Designing a minibinder against wombat glycoprotein hormone alpha-2

This site asks a binder to satisfy an exposed strand edge, cover hydrophobic side chains and accommodate the arginines and lysine around them. The target is glycoprotein hormone alpha-2 from Vombatus ursinus, and the binder has 63 residues. All structures and outcomes here are computed, and no affinity is measured.

Target sequence: HDMALPKTLLFSLLLLVATDTLAQEARVPGCYLHPINVTVRSDRQGTCRGSHIAHACVGYCESSAFPSRHSVRAASGYQHNITSVSQCCTISRLRKVKVELLCPRSRREQLEIFTAQACQCDMCRLSRY

Starting binder: MPYYVLKFFRTPDGKLVVAIARDGEEVTYPGAIQVSEVLYPFFSEEEARSLLEEARRLLEEEQ

Here is the predicted structure of the unmutated complex.
């Protein structure tokens, strides 16, 4: 019946979307904003101090390994037969936030610190070679 | 795992610059005075460098 077929298709599409989303969260590596408790100090001696919940980018990204190109293998004296490309979870956007520090004699000071606002997988800066 | 610290310095001409160190490491900037530091727990070196580069970029845009 025509009405039964459309309802079945919509239900199946909803189930497929929900299942794919759940599977993606459980299996796909990800680079996510994660709250961290940072410690802030005003100077080298820490005259004023405070803490704040900022965000960091945490997780892991895809990496690949494949046979090195012939030119790379030859140039390296055949010491690099596998080329590895790695992505790292990096900060794609920072934001400044104001935090309050406690100082001696019950004074309070405000400072700006940086917190992550967005993350992305990008080439690792230390593994470009 | 060692912690990484962002240290902020004020130069004689009033600009704010940033450097990174491991917790407990002494880092100085010639002619500048440290004005703040932020201790980040559990950062990898890649995370720390990413933060440093983005912080430097933002500071350059503002100054």

Initially, the binder's third strand pairs with the target at Thr39 and Arg41, while its helix lies across target Ile91, Leu94 and Phe114. Each mutant carries swaps in the binder and is compared with the incumbent, the best design so far.

The mutant with E37A, E46Q, L51F and L59M is predicted to be a far weaker hit than the starting design. It cannot be placed reliably on the target. Alanine cannot keep binder Glu37's salt bridge to target Arg41, a plausible cost, although the three helix swaps also alter contacting residues.

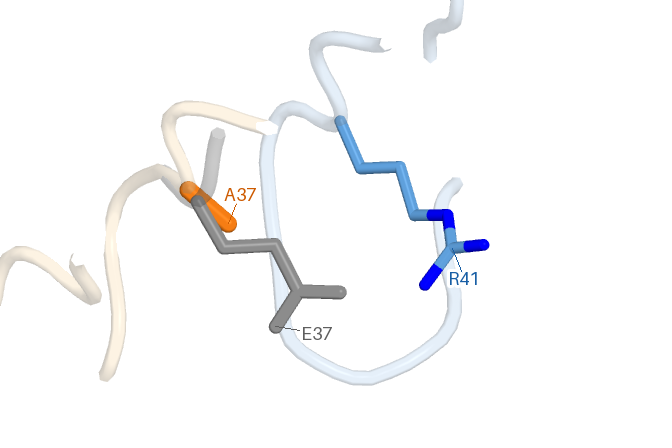
E37A beside target Arg41, overlaid on the earlier pose, with the old side chain gray, the new one orange and target residues blue. Each close-up shows one of several predicted models, with close polar atoms joined by dashes; the text counts only contacts that most of the models share.

Modelling places F43E with R49L above the incumbent, and both swaps are kept. Loop position 43 makes no lasting contact either way. On the helix, Leu49 settles against target Arg125 and Arg128, which Arg49 did not engage. Removing a positive charge near these arginines may help, though the swaps are not tested separately.

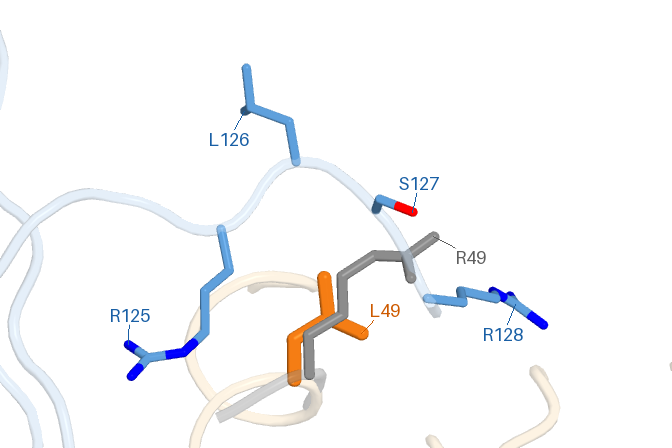
R49L with target Arg125, Leu126 and Arg128.

When P41N and F42R are introduced, the predicted complex is far weaker. Its geometry becomes uncertain. In the incumbent's loop, Pro41 rests on target Ile36 and Asn37, and Phe42 on target Ala56. Polar replacements probably suit this largely nonpolar surface poorly.

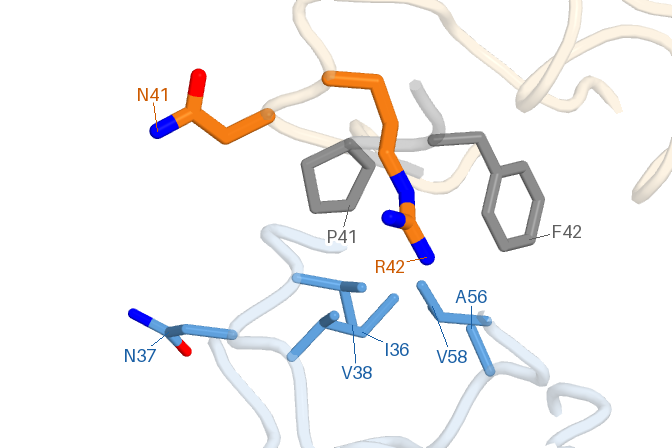
P41N and F42R with target Ile36, Asn37 and Ala56.

The mutant with F8I, E37Q, L52Y and E54M is a far weaker predicted hit. No dependable binding mode emerges. Gln37 lacks the charge that paired with target Arg41, and Ile8 lacks the ring that met target Phe114. Glu54's contacts with target Ile91 and Leu94 are also at stake, so the cause is unresolved.

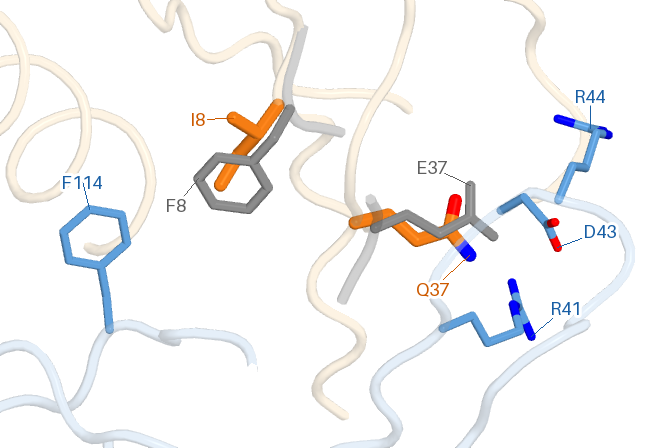
E37Q and F8I, overlaid on the earlier pose, with target Arg41 and Phe114.

The calculation puts F8Y, Y40F, P41I and E54R far below the incumbent. The mutant's position on the target is unclear. Binder Tyr40 contacted target Ile36 and Val38 and hydrogen-bonded to the backbone of target Phe114. Phenylalanine lacks the hydroxyl for such a bond, though the other swaps could matter as much.

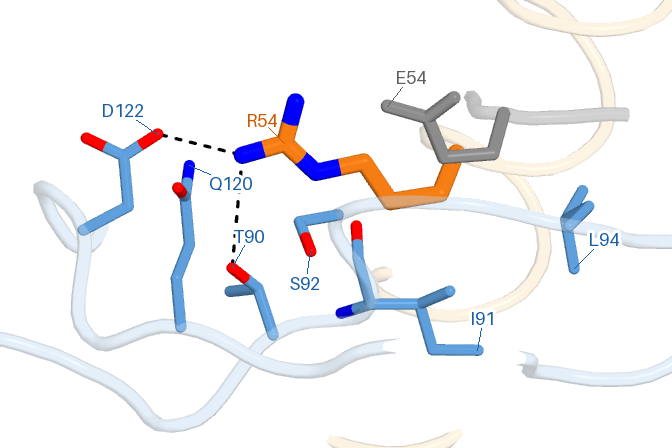
E54R with target Thr90, Ile91 and Leu94.

With R22D and L39N, the modelled complex is far weaker. It has no well-defined arrangement. Binder Arg22 only grazed target Arg128, whereas Leu39 paired backbone to backbone with target Thr39. Asparagine retains those backbone groups but favors strands less, which might loosen the pairing.

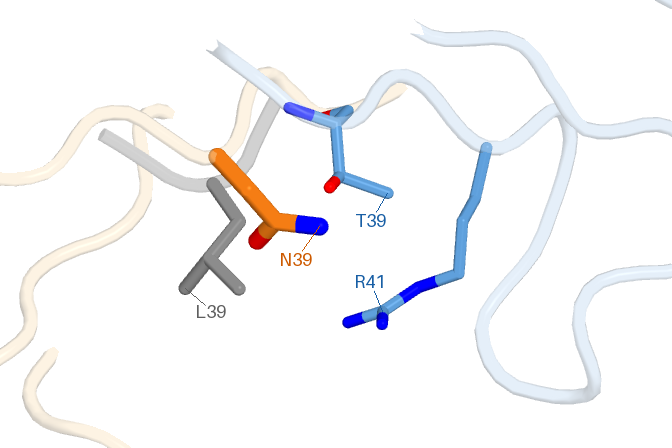
L39N, overlaid on the earlier pose, with target Thr39 and Arg41.

The mutant with P2K and Y40I is expected to be a far weaker hit. It fails to dock convincingly. Binder Pro2 had no persistent contact, so suspicion falls on Tyr40, whose ring and hydrogen bond to the target backbone isoleucine cannot reproduce.

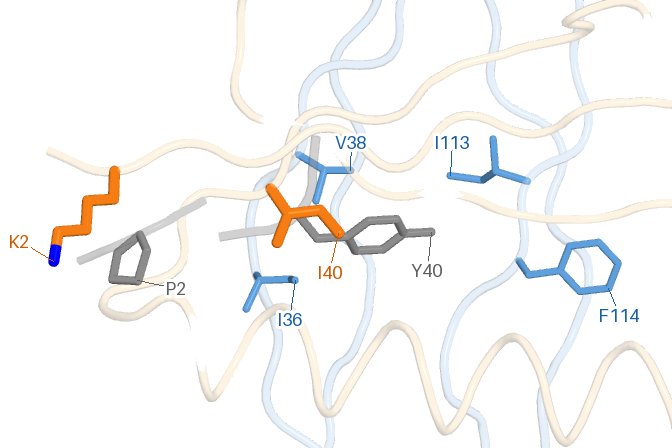
Y40I and P2K, with target Ile36, Val38 and Phe114.

Prediction ranks E47Q, S50N, E53D and L58Y above the incumbent, and all four helix swaps carry forward. Gln47 gains a hydrogen bond to the backbone of target Cys57. Asn50 preserves the bond to the backbone of target Ile91, and Asp53 the salt bridge to target Arg125. Tyr58 keeps leucine's contacts with target Lys96 and Phe114 and takes over target Leu94 from binder Leu51 and Glu54. The added bond and broader ring may both contribute.

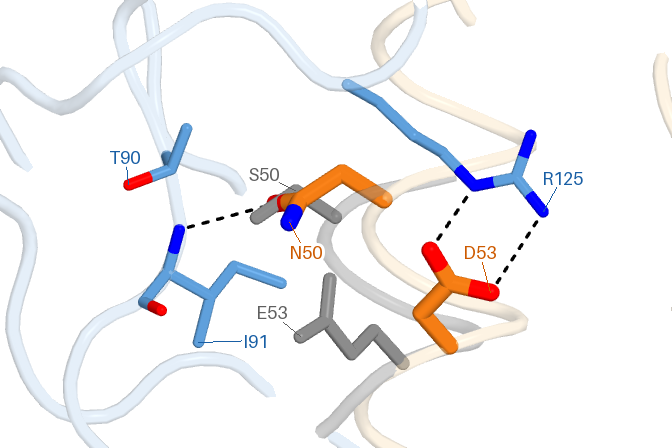
S50N and E53D with target Thr90, Ile91 and Arg125.

Introducing L59N and E62S gives a far weaker predicted complex. Near the helix end, Leu59 lay against target Phe114 and Glu62 formed a salt bridge with target Lys96. Neither replacement engages the target, suggesting that short polar side chains supply too little nonpolar surface, reach or charge here.

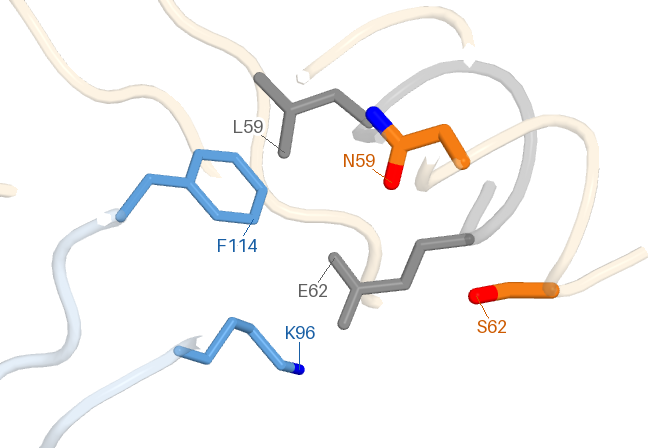
L59N and E62S with target Lys96 and Phe114.

The mutant with Q34V and S36G is a stronger predicted hit and becomes the incumbent. On the third strand, Val34 gives up glutamine's contact with target Arg44 and only brushes target Ser42. Gly36, like serine, skims target Arg41, Ser42 and Leu111. These contacts do not explain the gain.

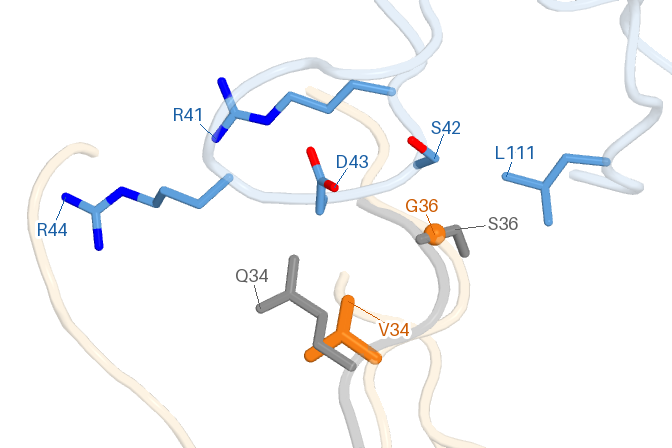
S36G and Q34V with target Arg41, Ser42, Arg44 and Leu111.

Modelling places G24D, L39W, E46I and Y58W far below the incumbent. Both tryptophans retain their predecessors' contacts, and position 24 loses only a marginal one. However, binder Glu46 reached target Cys88, Cys124, Arg125 and Leu126, hydrogen-bonding to the backbone of the last two, whereas Ile46 meets only Cys88. Binder Glu37 also loses its salt bridge to target Arg41. Either loss may contribute.

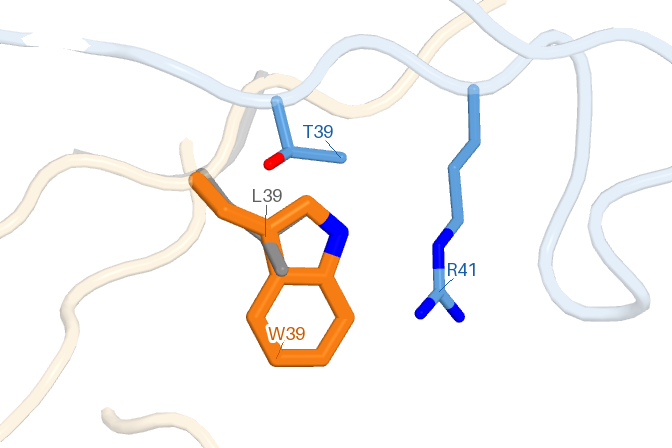
L39W with target Thr39 and Arg41.

When E26H, E46K, A55M and L59A are introduced, the computed complex is far weaker. His26 loses glutamate's salt bridge to target Arg44, and Lys46 retains only target Leu126, perhaps repelled by the neighboring Arg125. Met55 adds a contact with target Leu94, but Ala59 no longer reaches target Phe114.

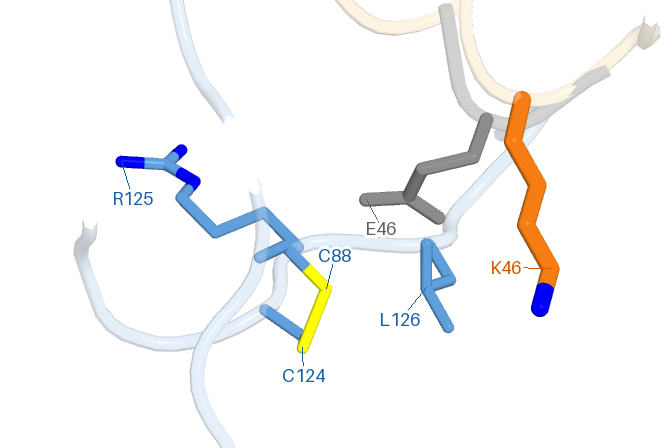
E46K with target Cys88, Cys124, Arg125 and Leu126.

The mutant with E26A, P41L, L51Y and Y58K is a far weaker predicted hit. No trustworthy complex is obtained. Ala26 cannot form the salt bridge to target Arg44, and Lys58 would put a positive charge beside target Lys96. Binder Pro41 and Leu51, which touched target Ile36 and Ile91 respectively, change too, obscuring the cause.

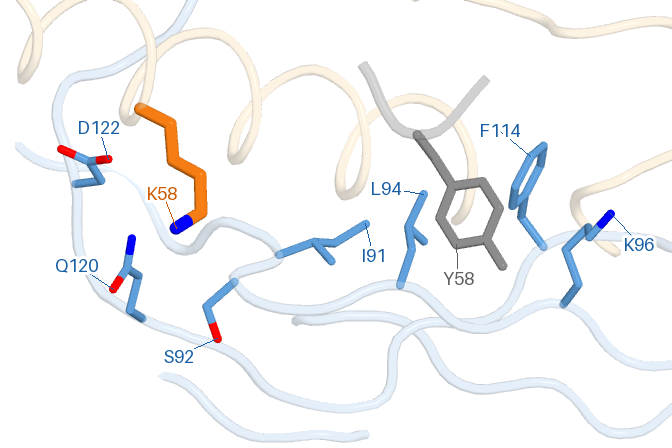
Y58K, overlaid on the earlier pose, with target Leu94, Lys96 and Phe114.

The calculation puts F8M with F9Y about level with the incumbent, which stays. On the first strand, Met8 shifts from target Phe114 to Leu111, while binder Leu6 takes up contact with Phe114, possibly compensating. Position 9 remains off the interface. A ring at position 8 therefore seems dispensable.

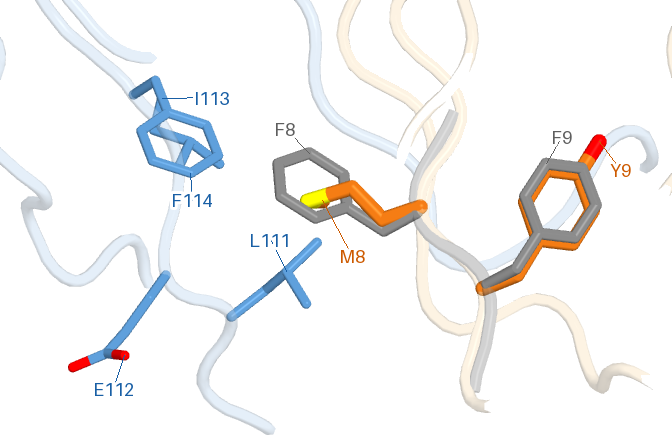
F8M and F9Y, with target Leu111 and Phe114.

With L51F and D53W, the predicted complex is weaker. Phe51 extends leucine's contact with target Ile91 to Leu94 and Phe114, but Trp53 trades the salt bridge to target Arg125 for contact with Ser127. The added nonpolar contact apparently fails to offset the lost ion pair, or is itself a poor fit.

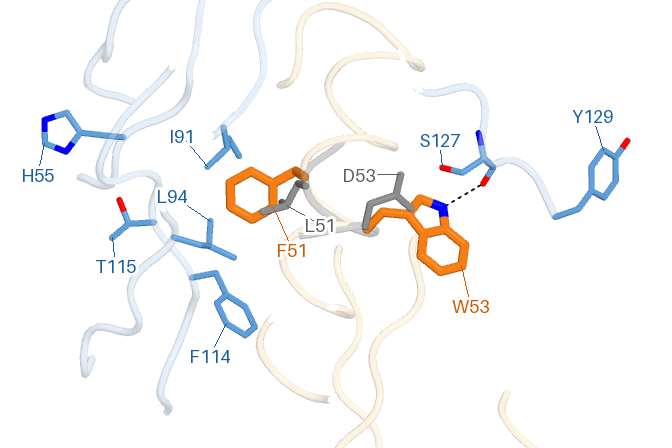
L51F and D53W with target Ile91, Leu94, Phe114 and Ser127.

The mutant with V35I and E46F is a comparable predicted hit and is not adopted. Position 35 stays peripheral. Phe46 loses glutamate's hydrogen bonds to the target backbone but covers target Cys88, Thr90 and Leu126, while binder Glu54 gains contact with target Ile91. Broad packing may substitute for those bonds.

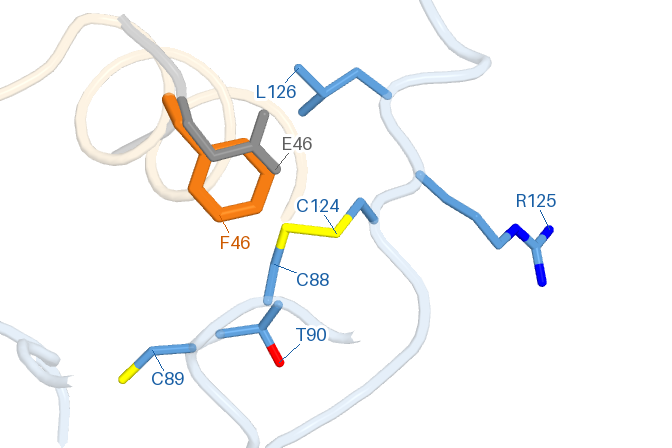
E46F with target Cys88, Thr90 and Leu126.

Prediction ranks E46R, L51F, D53E and E62K below the incumbent. Phe51 again broadens its contacts, but Arg46 keeps only target Cys88, and the salt bridges to target Arg125 and Lys96 disappear. Glu53 formed the Arg125 bridge in the starting design, so its disengagement probably reflects the altered surroundings. Reversing two charges near basic target residues is a likely penalty.

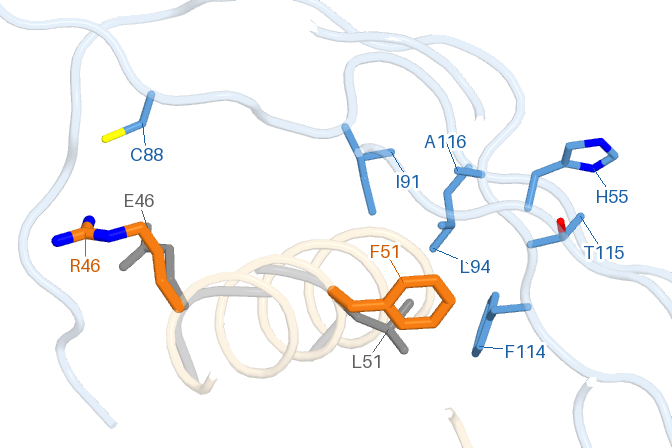
L51F and E46R with target Cys88, Ile91, Leu94 and Phe114.

Introducing L6I, E26D, L39F and N50W makes the modelled complex far weaker. Its pose is undetermined. Tryptophan may be too bulky where binder Asn50 touched target Thr90 and bonded to the Ile91 backbone, and Asp26 may fall short of target Arg44. The two strand swaps cannot be excluded as causes.

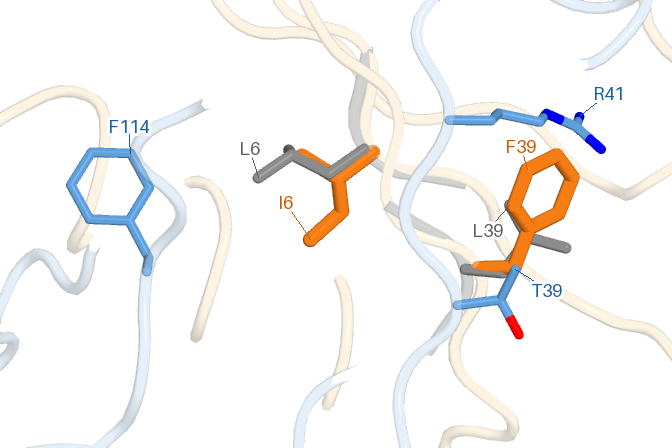
L39F and L6I, overlaid on the earlier pose, with target Thr39, Arg41 and Phe114.

The best design combines Q34V, S36G, F43E, E47Q, R49L, S50N, E53D and L58Y. It is predicted to bind far better than the start, with a confidently modelled interface.

Final binder: MPYYVLKFFRTPDGKLVVAIARDGEEVTYPGAIVVGEVLYPFESEEQALNLLDEARRYLEEEQ

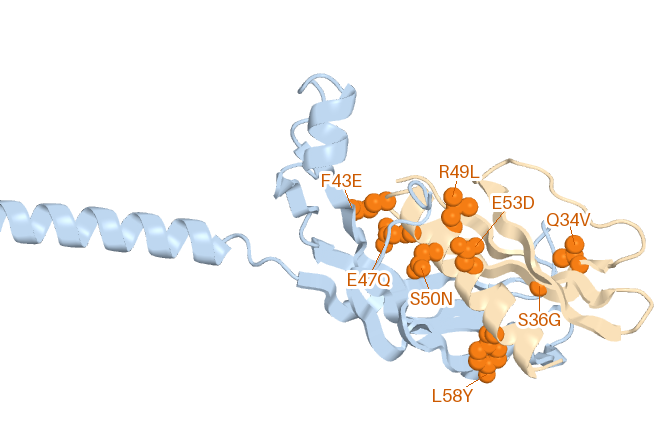
The final complex, with the target pale blue, the binder pale orange and side chains that differ from the start as orange spheres.

Because swaps always came in groups, individual preferences remain inferences. The predictions favor a binder strand that pairs through Glu37 and Leu39 with target Arg41 and Thr39, followed by Tyr40 bonding to the target Phe114 backbone and Pro41 resting on target Ile36. They favor nonpolar cover from binder Val38 over target Val38, Val40 and Ile113, from Leu51, Ala55, Tyr58 and Leu59 over target Ile91, Leu94 and Phe114, and from Leu49 against target Arg125 and Leu126.

Acids at binder positions 26, 37, 53 and 62 complement target Arg44, Arg41, Arg125 and Lys96, respectively. Position 50 suits a small hydrogen-bonding side chain, position 46 accepts glutamate or phenylalanine, and position 8 accepts phenylalanine or methionine. The predictions disfavor designs that remove those salt bridges, put positive charge at 46, 58 or 62, shrink Leu59, or replace Leu39, Tyr40 or Pro41.